# Designing a Binder for a DUF4440 Domain

A tryptophan stands out at this site, on a strand of the target between a leucine and a cysteine. Around it lie small alanines and glycines, a few acidic residues and stretches of exposed backbone. The target is a DUF4440 domain-containing protein from Rhodobacterales, and the binder is an 81-residue helical miniprotein.

Every structure and every outcome below is computed, not measured: binding is judged from modelled complexes and how well their interfaces are rated.

Each variant is built from the parent, the best design so far, and replaces it only if it ranks higher.

Target sequence: MSAPTPEDFHRRFAALWAARDAEALSELLAQDATMLTLTGLWCEGRKEILAALKAELSGAFARSRLVTGKTDLRPLGPGATLVHQRFVLSGLVDAEGRDAGRIGAVLTAVLLARKAGSDAVTLHFTVVEG

Starting design: MTPENRRHIEYLETLREQARRSGPRMARVLELGIIGVVAEMDPRDPEFESAVRRQIRELRRQGLFSEALLRRLEALARRGS

In silico complex, binder last:
Amino acid sequence: MSAPTPEDFHRRFAALWAARDAEALSELLAQDATMLTLTGLWCEGRKEILAALKAELSGAFARSRLVTGKTDLRPLGPGATLVHQRFVLSGLVDAEGRDAGRIGAVLTAVLLARKAGSDAVTLHFTVVEG
Amino acid sequence: MTPENRRHIEYLETLREQARRSGPRMARVLELGIIGVVAEMDPRDPEFESAVRRQIRELRRQGLFSEALLRRLEALARRGS
Repeated sequence: MSAPTPEDFHRRFAALWAARDAEALSELLAQDATMLTLTGLWCEGRKEILAALKAELSGAFARSRLVTGKTDLRPLGPGATLVHQRFVLSGLVDAEGRDAGRIGAVLTAVLLARKAGSDAVTLHFTVVEG
Repeated sequence: MTPENRRHIEYLETLREQARRSGPRMARVLELGIIGVVAEMDPRDPEFESAVRRQIRELRRQGLFSEALLRRLEALARRGS
């Protein structure tokens, strides 16, 4: 599996989210990465990250899409990039299947260089509307 | 409580807190997740019904969730009887 560049990370993430591919999503993170999910769950390691993504993508966010907004990349030094990616969650439904509107979120990640691309050593979602 | 049911309750508590931080729109989105968590719990656990009823009480107190959610959870809690 090819790893994305820091510039392409958010597009790959959003595409895999739309595909409900929790395994491929988890592979965007390092084996020992940490993650804070949209449901506020703190995950340590790819195993916990995969389990959480499966739960979210088959549960509350099963029909959601991450609509890309502003992308902000900040180099932190050689081979390290801070990403702030604004997303709008669309396709949200309530327990009765009715449209629940849209919710804004910011994805914050620290990406480290690999042979071909990068992976995230940490990735946090922060909901920005409430 | 079994370790698996404990993990389910902890996850449900995370969902309640995210709803509190994010408001009623997020709460309605999280309802499907809450239903799924309780549906996956093992109702043979002796603490199952009391644990779920405690969560129903907290969800009602928060005032962010639909009556449909609360009815679904009450029905799921009865599986432990």

## 1. Y11R and S22Y

Problem: Tyr11 and Ser22 both sit on the binder's helix 1. What happens when Y11R and S22Y are made together?

Solution: The variant ranks far lower, and the parent stays. In the parent, Tyr11 packs against target Leu41, while Ser22 only grazes Val127 and Glu129. The model finds no trustworthy placement for the variant, so its contacts cannot be read. Trading an aromatic ring for a charged chain beside a leucine may hurt, but the pair is not separated here.

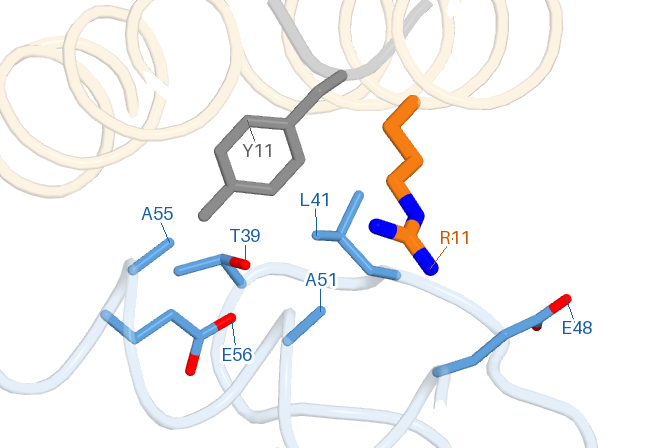
Y11R in close-up, with the old side chain gray, the new one orange and target residues blue, including Leu41, Glu48 and Glu56. Dashes in these pictures mark polar contacts in a single prediction; the discussion ignores those that don't recur across predictions.

## 2. S22H

Problem: Ser22 is changed again, this time alone and to histidine. Does S22H help?

Solution: It is a far better predicted binder and becomes the parent. His22 now packs on target Val127, which serine hardly reached. The likely reason is size: the larger ring offers more surface to the valine. Nearby, Tyr11 picks up Thr39 and Gln18 picks up Gly40, while Met26 lets go of Phe61.

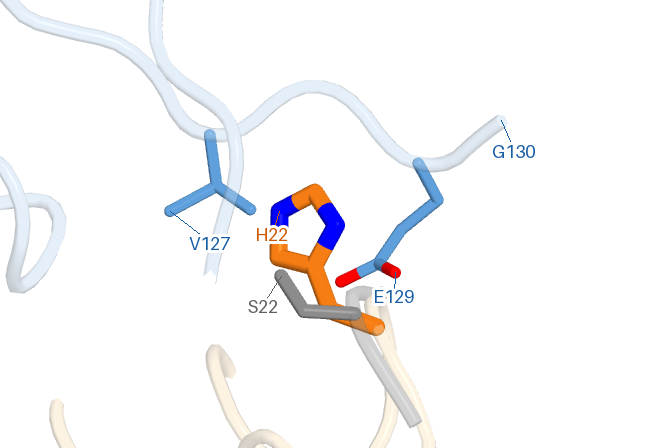
S22H in close-up, with target residues Val127, Glu129 and Gly130.

## 3. T14I

Problem: Thr14 lies on helix 1, one turn before Gln18. Is a greasier side chain, through T14I, an improvement?

Solution: This replacement is predicted to diminish binding, and the parent is kept. Thr14 touches target Gly40 and Leu41; Ile14 keeps only Gly40. Tyr11 shifts as well, gaining a hydrogen bond to Thr39 but losing its packing on Ala55. The lost contact with Leu41 may contribute, though changes this small do not fully account for the drop.

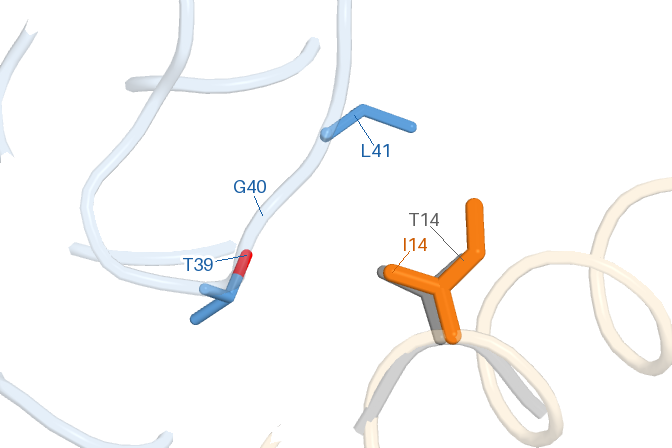
T14I in close-up, with target residues Thr39, Gly40 and Leu41.

## 4. L15A

Problem: Leu15 is the next residue along helix 1. Can it be trimmed to alanine, as in L15A?

Solution: No: the variant ranks far lower, and Leu15 stays. In the parent this leucine packs on target Thr39. With alanine, the predicted pose is no longer dependable. Since this is a single replacement, the loss belongs to position 15, probably because alanine has too little nonpolar bulk to fill the leucine's place.

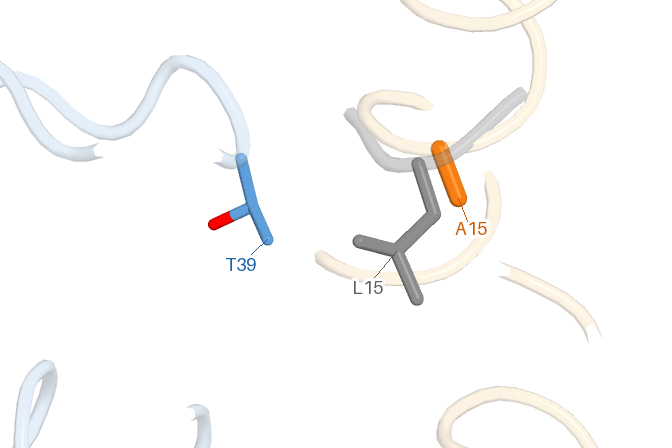
L15A in close-up, the variant laid onto the earlier design's pose, with target residue Thr39.

## 5. L32Q and G33Q

Problem: Leu32 and Gly33 are neighbours on helix 2. What do two glutamines, L32Q and G33Q, do there?

Solution: The variant ranks higher and is the new parent. Leu32 packs on target Asp94 and Ala95; Gln32 keeps that packing and adds side-chain hydrogen bonds to the backbone of both. Gly33 barely meets Gly59 and Ala60, whereas Gln33 bonds to the backbone of Ala55 and Ala60 and packs on Glu56 and Ala60. Polar side chains probably suit this exposed backbone, although the two replacements share the credit.

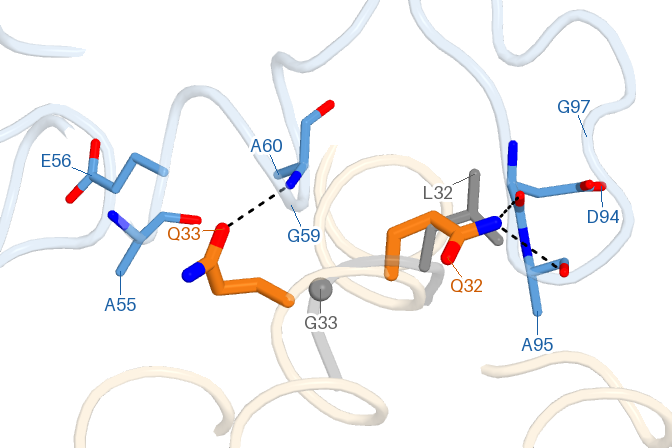
L32Q and G33Q in close-up, with target residues including Ala55, Glu56, Ala60, Asp94 and Ala95.

## 6. Y11W and E31L

Problem: Position 11 is revisited with a larger aromatic, Y11W, alongside E31L on helix 2. Does the pair work?

Solution: It makes a far poorer predicted binder, so neither replacement is retained. Tyr11 packs on target Thr39 and Leu41 and hydrogen-bonds to Thr39. Glu31 bonds to the backbone of Ala95 and packs on it, despite sitting near the like-charged Asp94. The variant has no reliable pose to compare. Leucine cannot make Glu31's side-chain hydrogen bond, which may matter, but the tryptophan could equally be at fault.

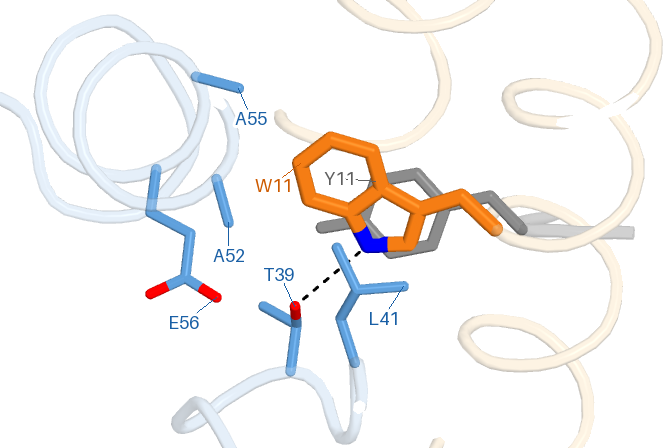
Y11W in close-up, with target residues Thr39, Leu41, Ala52, Ala55 and Glu56.

## 7. T14V and E31K

Problem: Glu31 lies near an acidic target residue, so a positive charge looks attractive. How does E31K fare when combined with T14V?

Solution: The variant falls far below the parent, which remains in place. Thr14 packs on target Gly40, and Glu31 holds the backbone of Ala95 close to Asp94. Opposite charges attract, yet lysine near Asp94 does not deliver a better prediction here. The modelled placement is too uncertain to say why, or which replacement is responsible.

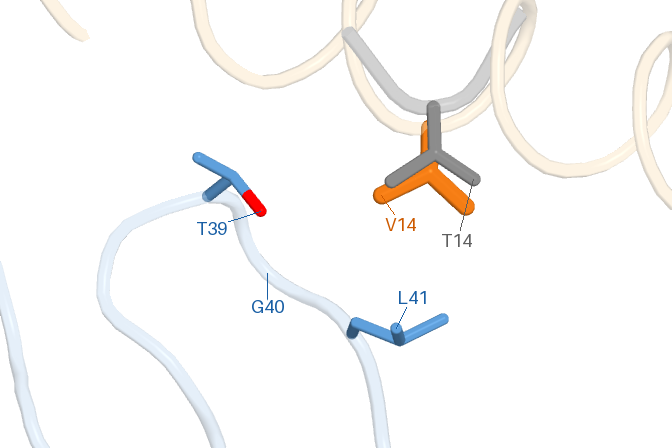
T14V in close-up, with target residues Thr39, Gly40 and Leu41.

## 8. Q18T and V29Y

Problem: Gln18 is on helix 1 and Val29 on helix 2. What follows from shortening one and enlarging the other, with Q18T and V29Y?

Solution: Binding is predicted to diminish greatly, and the parent carries on. Tyr29 gains a good deal: it packs on target Leu92, Ala100 and Ile103 and hydrogen-bonds to the backbone of Ala100 and Arg102. Thr18, however, swaps Gln18's bond to the Leu38 backbone for one to Thr39, and Arg25 loses both its bond to the Arg102 backbone and its packing on Ile103. Perhaps the bulky tyrosine displaces Arg25; more contacts at one position need not mean a better interface.

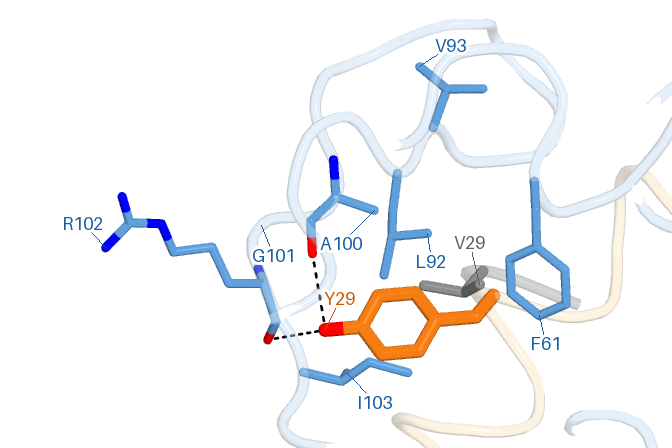
V29Y in close-up, with target residues including Leu92, Ala100, Arg102 and Ile103.

## 9. R25S and M26F

Problem: Arg25 and Met26 sit side by side on helix 2. Is R25S with M26F a good exchange?

Solution: The variant ranks lower, so both original residues remain. Phe26 keeps Met26's packing on target Ile103 and Val127 and adds Phe61. Ser25 merely brushes Ala100, giving up Arg25's hydrogen bond to the Arg102 backbone and its packing on Ile103. Glu31 also loses its hold on Ala95. Serine is probably too short to replace arginine's reach, and the added aromatic contact does not make up for it.

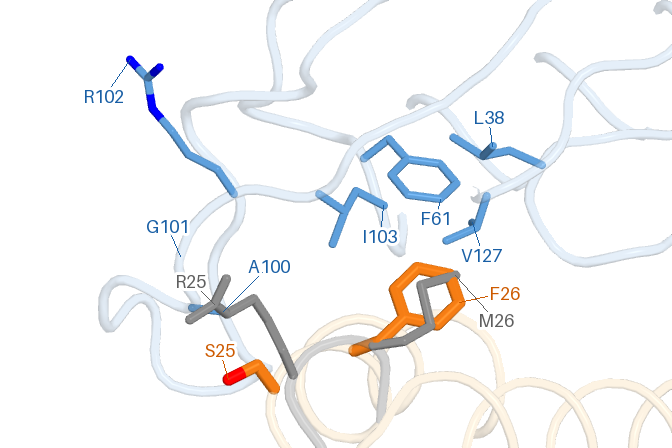
M26F and R25S in close-up, with target residues including Phe61, Arg102, Ile103 and Val127.

## 10. T14I and L59I

Problem: T14I returns, now in a parent carrying S22H, L32Q and G33Q, and paired with L59I on helix 3. Does the result change?

Solution: This time the variant is a better predicted binder, and both replacements are carried forward. The contacts do not explain it: Ile14 packs on target Gly40 just as Thr14 does, residue 59 has no steady contact with the target before or after, and Gln18 even loses Gly40. The changed background or L59I might make the difference, but neither is isolated.

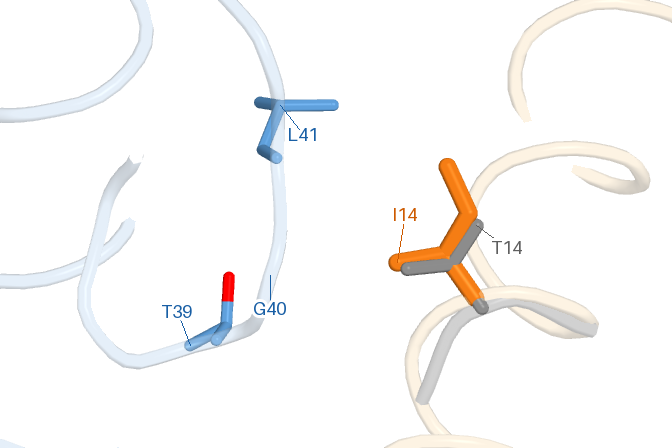
T14I in close-up, with target residues Thr39, Gly40 and Leu41.

## 11. E4L and H8P

Problem: Glu4 is in the loop at the binder's start, and His8 is early in helix 1. What do E4L and H8P achieve together?

Solution: The variant ranks higher and becomes the parent. Neither old residue steadily touches the target; Leu4 only skims Ala51, and Pro8 touches nothing. The gains are next door, where Met1 now packs on Ser58 and Gly59 and Pro3 on Leu41, while Gln33 loses its packing on Ala60. The replacements may help the terminal segment settle against the target, but their shares are unknown.

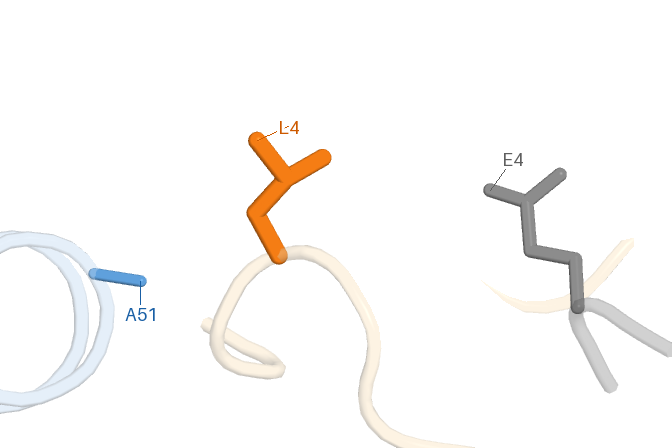
E4L in close-up, the old binder laid onto the new pose, with target residue Ala51.

## 12. L15S and A68K

Problem: Leu15 is tested again with L15S, joined by A68K on helix 4. Can this pair be tolerated?

Solution: The pair is predicted to weaken binding severely, and the parent stands. Leu15 packs on target Thr39, and Ala68 on Glu96. A lysine could in principle attract Glu96, but the model does not place this variant with confidence. The small, polar serine is a plausible culprit, since L15A alone also ranks far lower; A68K remains unjudged.

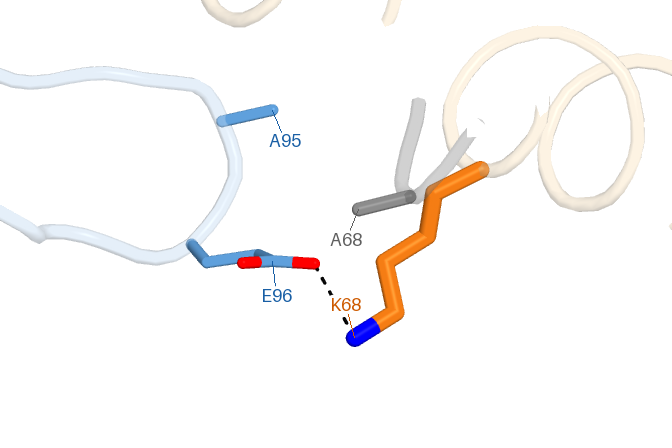
A68K in close-up, with target residues Ala95 and Glu96.

## 13. T2V and I14N

Problem: Thr2 is in the leading loop, and position 14 now holds isoleucine. What do T2V and I14N bring?

Solution: A far lower rank, so neither is adopted. Val2 grazes target Ala55 exactly as Thr2 does. Ile14 packs on Gly40 and Leu41, and Asn14 trades this for a side-chain hydrogen bond to the Thr39 backbone. Losing nonpolar contact with Leu41 probably costs more than the new bond returns, though the two replacements were made together.

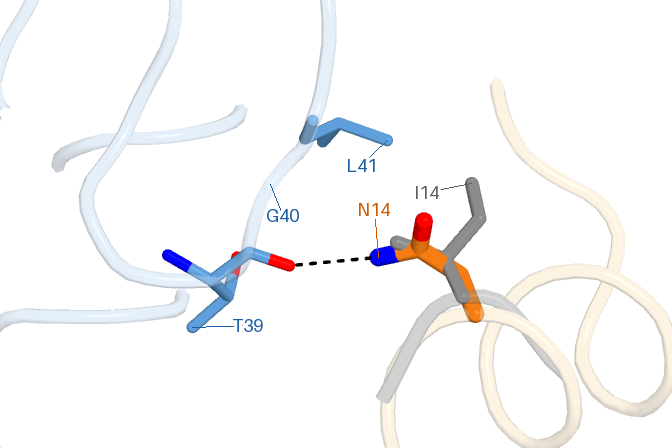
I14N in close-up, with target residues Thr39, Gly40 and Leu41.

## 14. P3N

Problem: Pro3 sits in the loop before helix 1. Can a polar residue take over, through P3N?

Solution: The variant is a poorer predicted binder, and Pro3 is kept. The proline packs on target Leu41, Ala51, Ala52 and Ala55; Asn3 has no steady contact. Met1 also leaves Ser58 and Gly59, and Arg6 leaves Leu41. A polar side chain is likely a poor match for this largely nonpolar patch.

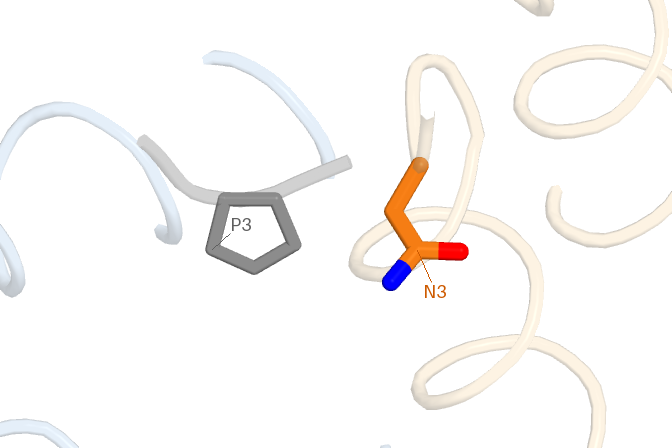
P3N in close-up, the old binder laid onto the new pose, with no target residue near enough to be drawn.

## 15. Y11K and L30I

Problem: Tyr11 is exchanged for lysine, Y11K, while L30I reshapes a helix 2 side chain. How does this fare?

Solution: It ranks far below the parent, which is unchanged. Tyr11 packs on target Leu41 and hydrogen-bonds to Glu56, and Leu30 packs on Thr39. Lysine might attract Glu56, but it has no aromatic ring to lay against the leucine. No firm pose emerges, so the reason stays tentative and the blame undivided.

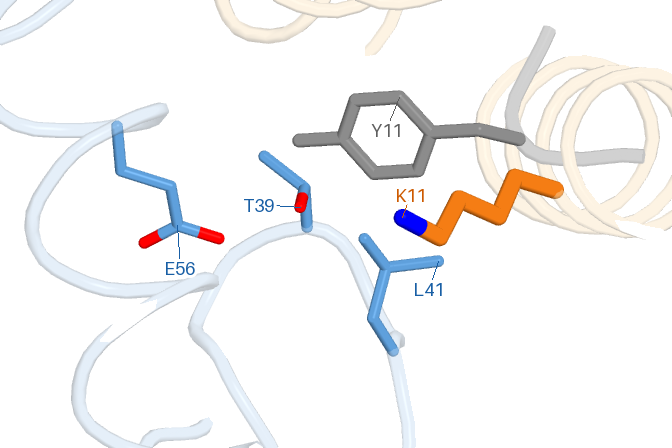
Y11K in close-up, with target residues Thr39, Leu41 and Glu56.

## 16. P3D and Y11R

Problem: Both Pro3 and Tyr11 are replaced by charged residues, P3D and Y11R. Is the exchange worthwhile?

Solution: The variant is predicted to bind far more poorly, and the parent is retained. Asp3 still packs on target Leu41 and hydrogen-bonds to the Trp42 backbone through both its side chain and its own backbone, but it loses the three alanines. Arg11 has no steady contact, so Tyr11's packing on Leu41 and bond to Glu56 vanish. Met1 and Arg6 lose packing too. The new polar bonds apparently do not compensate for the lost nonpolar contact.

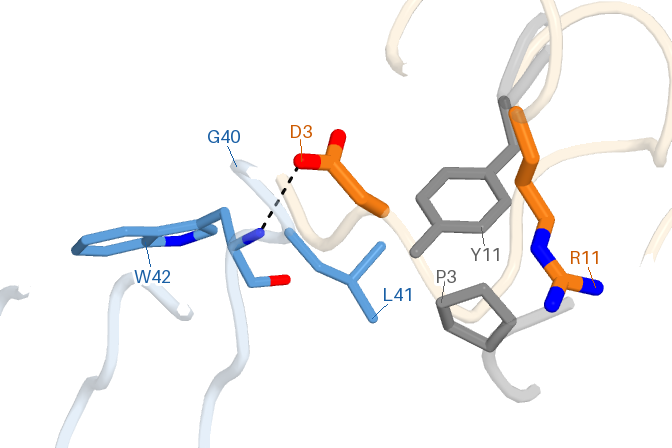
P3D and Y11R in close-up, the old binder laid onto the new pose, with target residues Gly40, Leu41 and Trp42.

## The design that stands

The best design is the one reached with E4L and H8P. It also carries S22H, L32Q, G33Q, T14I and L59I, and it ranks far above the start.

Final design: MTPLNRRPIEYLEILREQARRHGPRMARVLEQQIIGVVAEMDPRDPEFESAVRRQIREIRRQGLFSEALLRRLEALARRGS

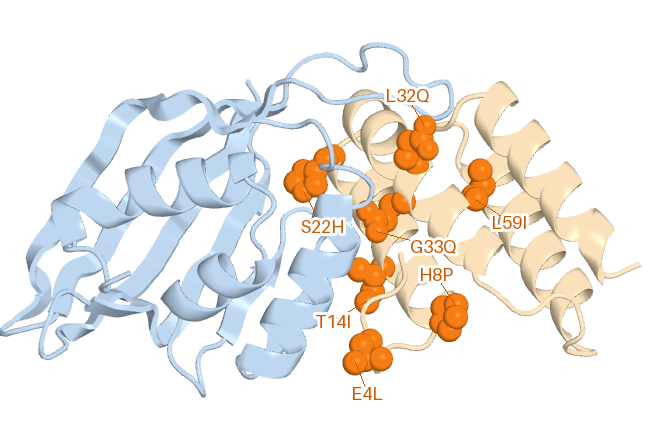
The whole final complex, with the target pale blue, the binder pale orange and the side chains that differ from the start as orange spheres.

## What this target wants from a binder

The predictions favor a nonpolar contact surface edged with side chains that reach the target's backbone. Leu15 is the clearest anchor: alanine alone fails badly, and serine fails in company. Keep a sizeable nonpolar residue there, against Thr39. Tyr11 should probably stay as well, facing Leu41 and Glu56; arginine, lysine and tryptophan all rank far lower, though always alongside another edit. Pro3 suits Leu41 and the nearby alanines, and asparagine alone is worse.

Histidine at 22 is strongly favored next to Val127. On helix 2, glutamines at 32 and 33 suit the exposed backbone around Ala55, Ala60, Asp94 and Ala95, while Arg25 appears worth keeping for its reach to Arg102 and Ile103. Position 14 depends on context: isoleucine ranks lower in one background and is accepted, with L59I, in a later one.

What to avoid is trading nonpolar contact at positions 3, 11 or 15 for charge or polarity, or assuming that a lysine near an acidic residue must help. Extra contacts, as with Tyr29, are no guarantee either. Where edits came together, these lessons are leads to test singly, and whether any of these designs truly binds remains unknown.